Q: The target is the LigA subunit domain-containing protein of an extradiol ring-cleavage dioxygenase from Chloroflexota: MSVYAIHKLLWLSEEDSEFRARLQSDPEEAMKGFAFTAEEVQALRNGDVHTLHQWGVSNFLMRVMPMHGLFGMTNETYRERIGKESPRLQV

The starting binder is a nanobody, numbered sequentially along its chain: QVQLQESGGGLVQAGGSLRLSCAASGYTFSSYDNGWYRQAPGKEREFVAAIDSGGVTFYADSVKGRFTISRDNAKNTVYLQMNSLKPEDTAVYYCAAIPSEYDPDLYWGQGTQVTVSS

How does it sit?

A: All structures and binding effects here are computed, with no experimental measurement behind them. Binder D33, Y37, A50, A96, I98 and L106 surround target F60. Binder F47, F58 and D61 meet the target helix bearing Y4, H7, K8 and W11, while CDR3 reaches target R63 and N75 to R79.

Q: If the binder carried P104->L, would predicted binding get stronger?

A: Yes, and this design becomes the incumbent, the best so far. In CDR3, proline touches target N75, Y78 and R79, with a backbone hydrogen bond to R63. Leucine keeps N75 and Y78 and adds P66, probably suiting that nonpolar patch. Binder Y102 gains a hydrogen bond to target G83's backbone, though binder D103 and D105 lose their salt bridges to target R79.

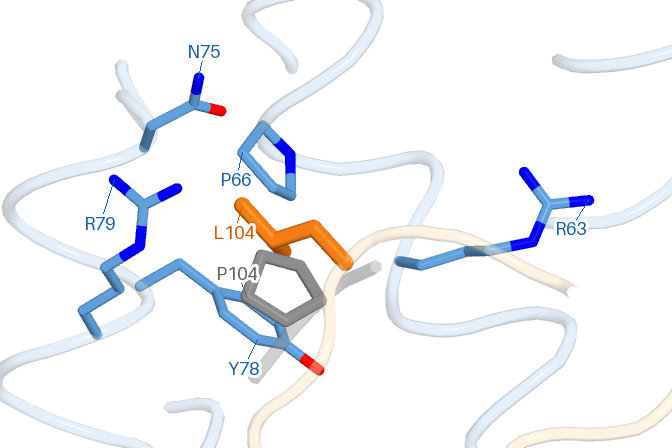
P104->L by target P66, N75 and Y78, with the old side chain gray, the new orange and target residues blue. Only one of the repeated predictions is pictured each time, with dashes for its possible hydrogen bonds; some don't hold up in repeat predictions, and the text doesn't count them.

Q: How does D33->S alter predicted recognition of the target?

A: It worsens. This CDR1 aspartate lies against target F60 and pairs with R88. Serine trades both for a hydrogen bond to target N59, apparently a poor exchange here.

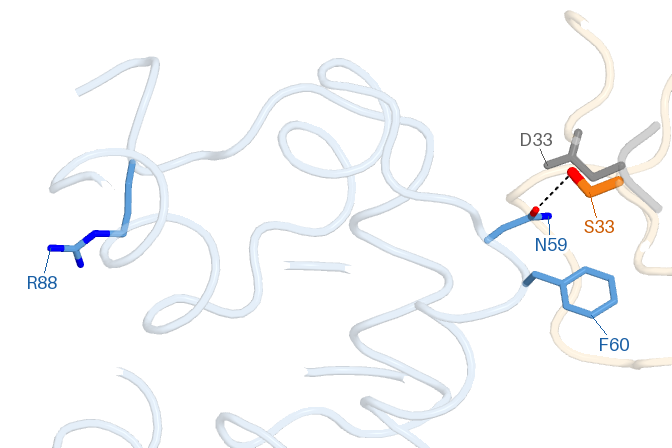
D33->S by target N59, F60 and R88.

Q: Is it true that D33->E with D52->N would leave predicted binding unaffected?

A: Yes, essentially, so the incumbent stays. The pose shifts: glutamate keeps target F60 and hydrogen bonds to S58 and N59 but loses R88. In CDR2, asparagine swaps a marginal R88 contact for a bond to target G56's backbone. Gains and losses may cancel.

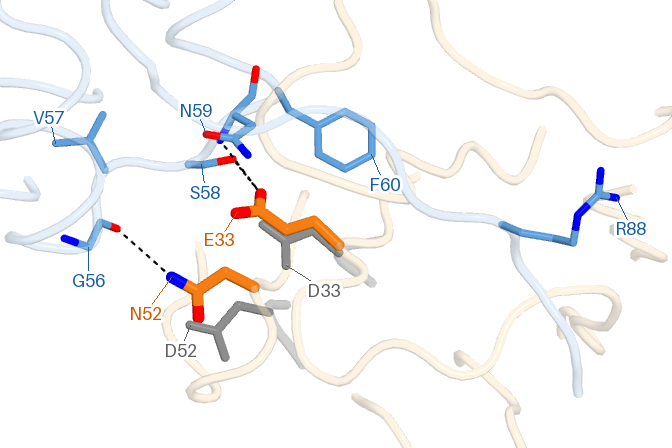
D33->E and D52->N by target G56, S58, N59 and R88.

Q: Is D52->S with A97->P tolerated without loss of predicted affinity?

A: No, the predicted loss is large, and no reliable pose emerges. The original residues only graze target R88 and F60, respectively. Proline might distort the base of CDR3, but the replacements cannot be judged separately.

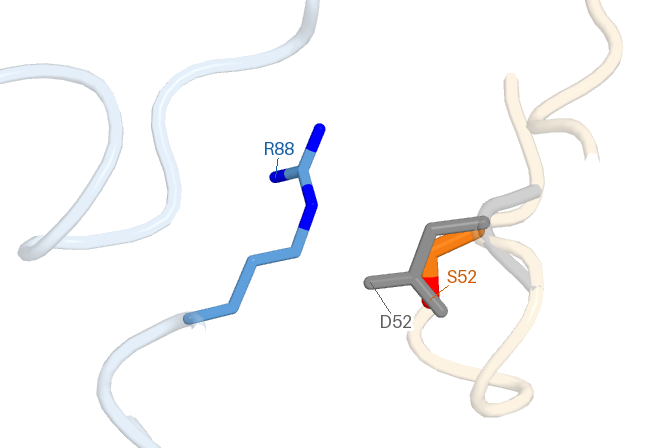
D52->S by target R88, overlaid on the incumbent's pose.

Q: Would you expect E101->V to loosen the binder's hold?

A: Yes, it loosens in the model. The CDR3 glutamate only brushes target H53, N59, Y78 and I82. Valine settles against H53 and forms a backbone bond to Y78, but binder Y37 loses its hydrogen bond to target R63.

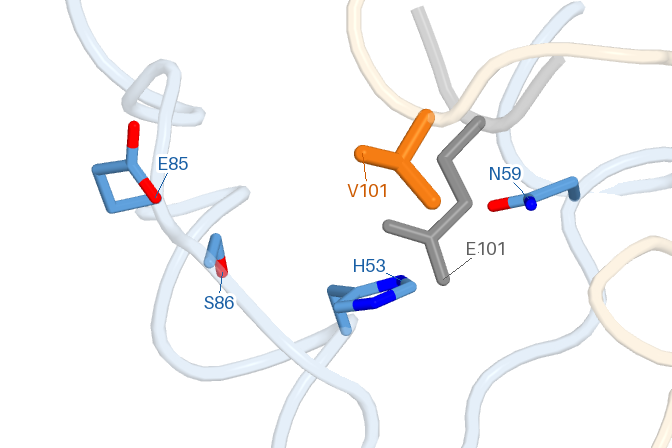
E101->V by target H53, N59 and E85.

Q: Would F58->Y strengthen predicted binding?

A: No, it weakens sharply, leaving no dependable pose. This CDR2 phenylalanine rests on target H7 and S58, where there may be no room for an added hydroxyl.

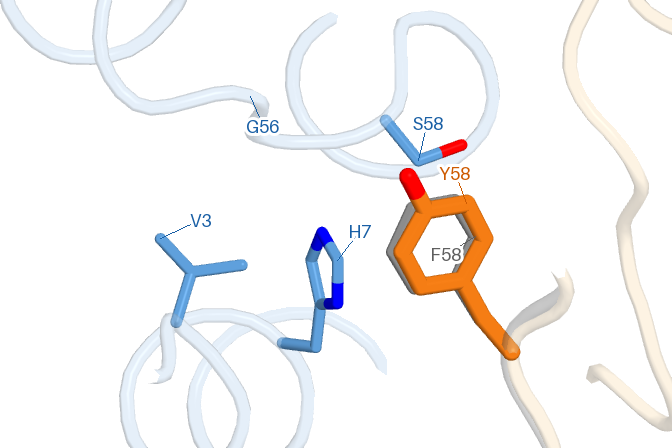
F58->Y by target H7 and S58, overlaid on the incumbent's pose.

Q: What does Y102->D do to modelled recognition?

A: It becomes much worse. The CDR3 tyrosine lies on target I82 and G83 and bonds to the G83 backbone. Aspartate only skims that stretch, suggesting the ring matters.

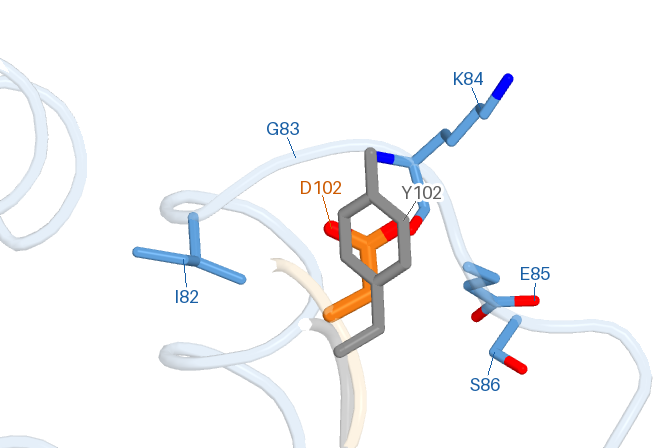
Y102->D by target I82, G83 and E85.

Q: Would L104->F leave predicted binding unaffected?

A: No, it drops steeply. Phenylalanine keeps target Y78 and reaches R63 but gives up P66 and N75, and binder Y102 loses its bond to target G83. The ring is probably too bulky.

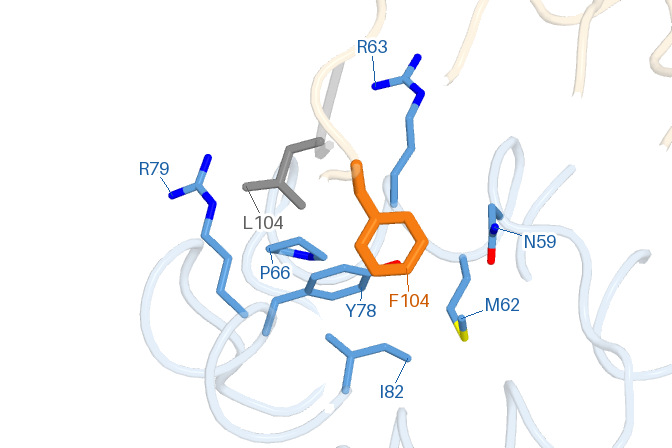
L104->F by target R63, P66 and Y78.

Q: Is G35->L with Y59->M tolerated?

A: Yes, with predicted affinity about unchanged, so neither is kept. In CDR1, leucine presses on target F60, which glycine hardly reaches. In CDR2, methionine grazes target W11 as tyrosine does. The pose shifts, and binder D33 trades its salt bridge for hydrogen bonds to the target backbone.

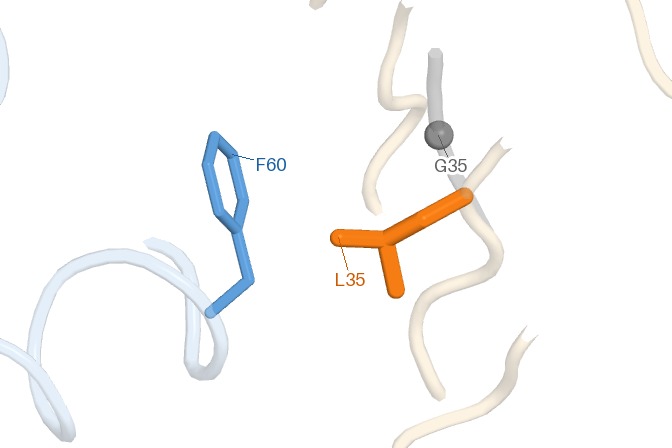
G35->L by target F60.

Q: Would you expect S31->T with F58->A to loosen the hold?

A: No, it is predicted to tighten, and both join the incumbent. CDR1 position 31 makes no lasting contact either way. Alanine leaves target S58 and only brushes H7. Relieved crowding would fit the tyrosine result, but neither replacement is tested alone.

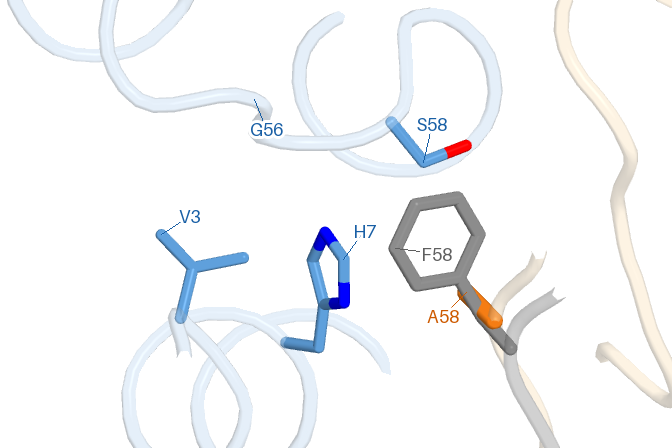
F58->A by target H7 and S58.

Q: With S100->N and E101->W, would predicted binding get stronger?

A: No, much weaker. In CDR3, asparagine loses serine's faint contact with target N59. The incumbent's glutamate now sits on target H53 and I82; tryptophan leaves I82 and spreads over K84 to S86 and L89. The broader contact brings the pair no benefit.

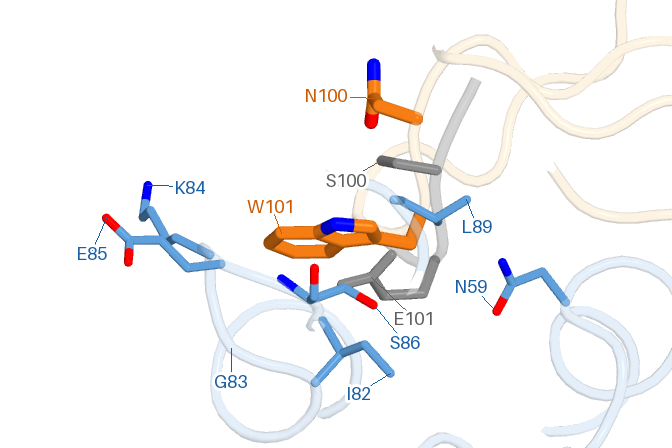
S100->N and E101->W by target N59, I82, K84 and L89.

Q: How does D52->N with S100->F alter predicted recognition?

A: It worsens. Binder D52 now forms a salt bridge with target R88, which neutral asparagine exchanges for a bond to G56's backbone. Phenylalanine finds no steady partner. The lost charge may contribute.

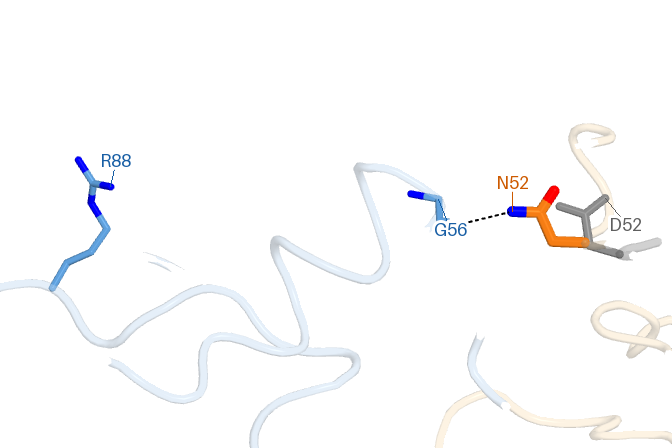
D52->N by target G56 and R88.

Q: Is it true that Y102->R would leave predicted binding unaffected?

A: No, it falls greatly. Both residues only skim target R79, I82 and G83 here, so the contacts explain little. With aspartate also faring badly, the position may disfavor charge.

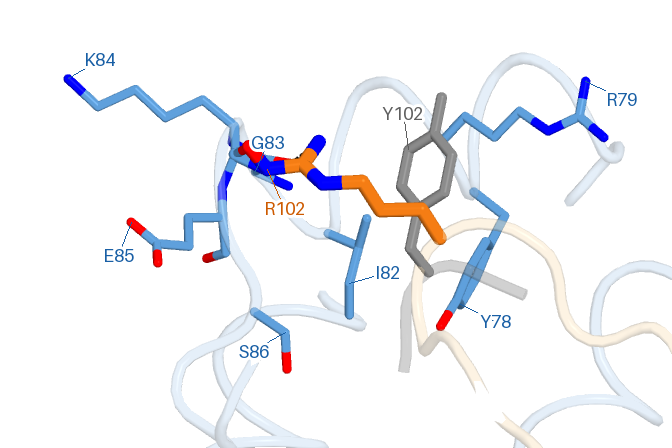
Y102->R by target R79, I82 and G83.

Q: Is E101->L tolerated without loss of predicted affinity?

A: No, much is lost. Leucine keeps glutamate's contacts with target H53, I82 and Y78 and adds L89. The contacts do not explain the drop, though the missing charge might.

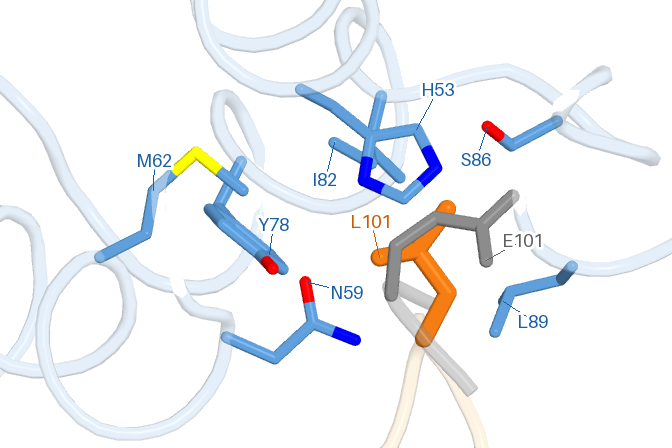
E101->L by target H53, Y78, I82 and L89.

Q: Would you expect G35->I to loosen the hold?

A: Yes, greatly, and the model finds no credible pose. Glycine scarcely meets target F60. Since leucine is accommodated alongside Y59->M, isoleucine's branching near the backbone may be the difficulty.

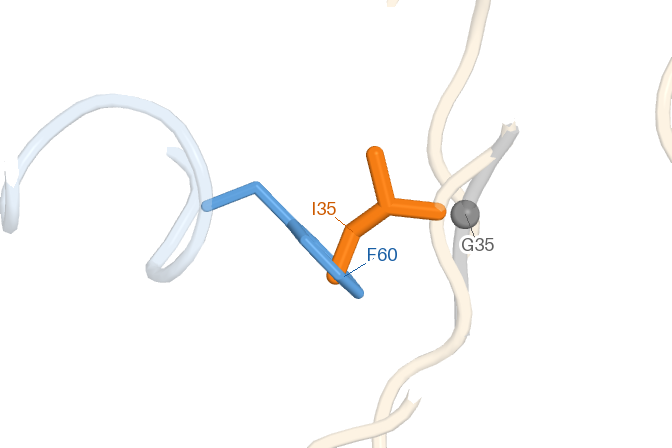
G35->I by target F60, overlaid on the incumbent's pose.

Q: Would E101->I strengthen predicted binding?

A: No, it weakens. Isoleucine keeps target I82 and the backbone bond to Y78, exchanging H53 for E85. Again, a nonpolar side chain seems a poor substitute for this acid.

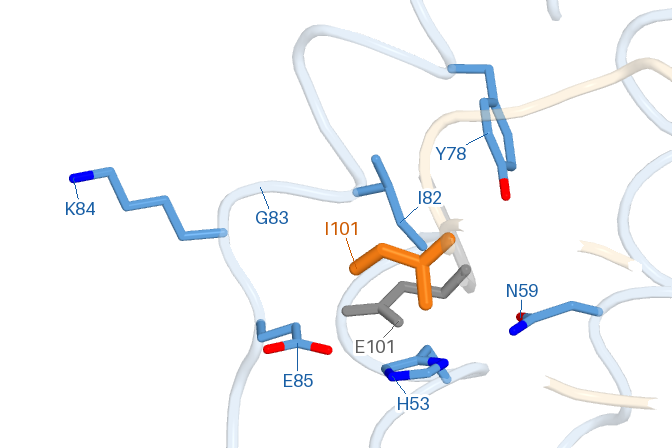
E101->I by target H53, Y78, I82 and E85.

Q: How does D33->S with S100->D alter predicted recognition?

A: It is about unchanged, and the incumbent stays. Serine keeps target F60 but loses N59 and R88, while the new aspartate has no stable contact. Binder Y37 and F47 gain hydrogen bonds to target E14 and E15, respectively, perhaps compensating.

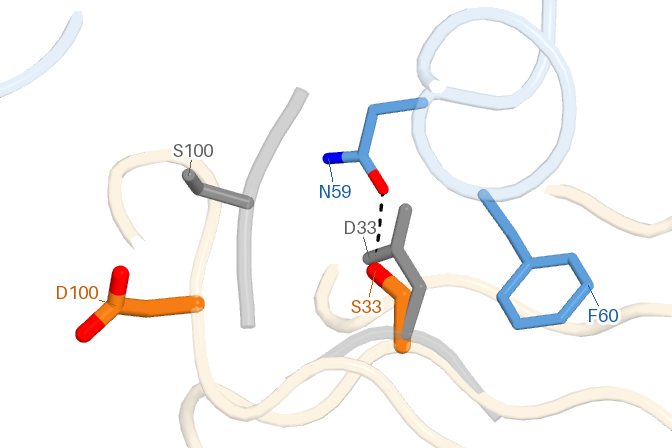
D33->S and S100->D by target N59 and F60, with the incumbent overlaid on the new pose.

Q: Would D33->R leave predicted binding unaffected?

A: No, it drops heavily, with no trustworthy pose. Aspartate contacts target N59 and F60 and pairs with R88, which a long, positive arginine would probably repel.

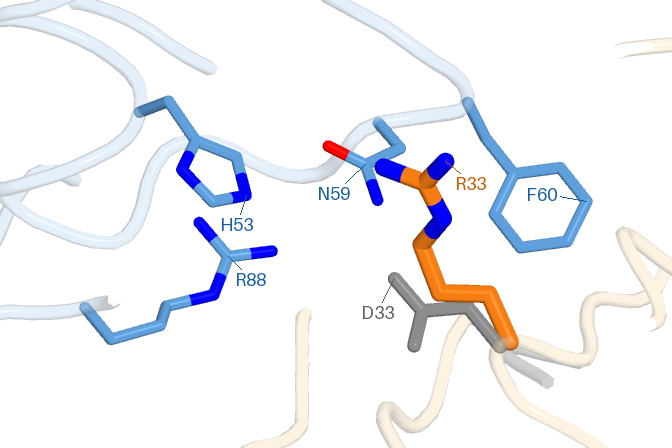
D33->R by target N59, F60 and R88, overlaid on the incumbent's pose.

Q: Is I98->Q tolerated without loss of predicted affinity?

A: Yes, predicted affinity even improves greatly, making this the incumbent. The CDR3 isoleucine lies on target N59 and F60, whereas glutamine rests against R63. The pose shifts: binder D33 pairs with target K84, and binder Y37 hydrogen bonds to target E14. The gain may come from this reseating as much as from the polar side chain.

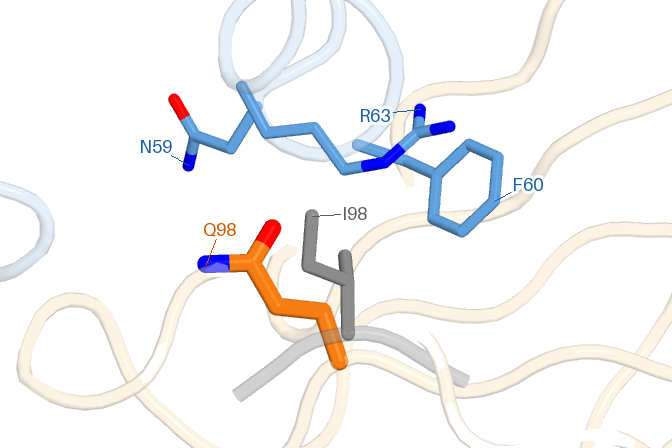
I98->Q by target N59, F60 and R63, with the previous binder overlaid on the new pose.

Q: Which design is best overall?

A: The one carrying S31->T, F58->A, I98->Q and P104->L, predicted to bind far better than the start, with a confidently modelled interface: QVQLQESGGGLVQAGGSLRLSCAASGYTFSTYDNGWYRQAPGKEREFVAAIDSGGVTAYADSVKGRFTISRDNAKNTVYLQMNSLKPEDTAVYYCAAQPSEYDLDLYWGQGTQVTVSS

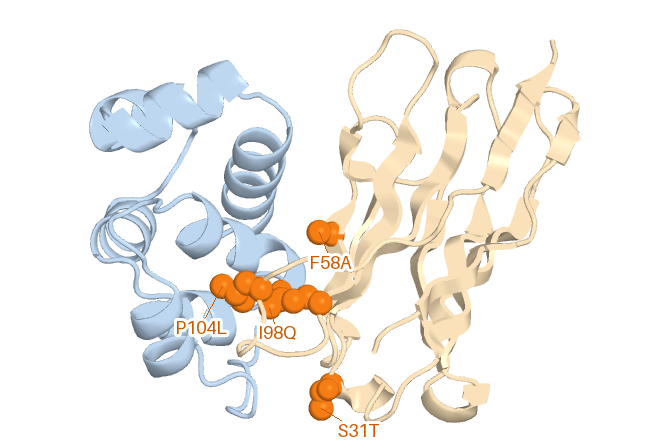
The final complex, with the target pale blue, the binder pale orange and changed side chains as orange spheres.

Q: What does this target want from a binder?

A: The predictions favor enclosing target F60 with binder D33, Y37, A50 and L106, while binder F47 covers target W11 and L61. They favor acids near the target's basic residues: binder D33 and E101 by K84, D52 by R88, and D61 by K8. In CDR3 they favor glutamine at 98 against target R63, tyrosine at 102, and leucine at 104 on target P66, N75 and Y78. A small residue at binder 58 also appears suitable, though that evidence comes from a paired replacement.

On the binder, they argue against arginine at 33, isoleucine at 35, tyrosine at 58, nonpolar residues at 101, aspartate or arginine at 102, and phenylalanine at 104. Added nonpolar contact alone does not reliably improve predicted binding.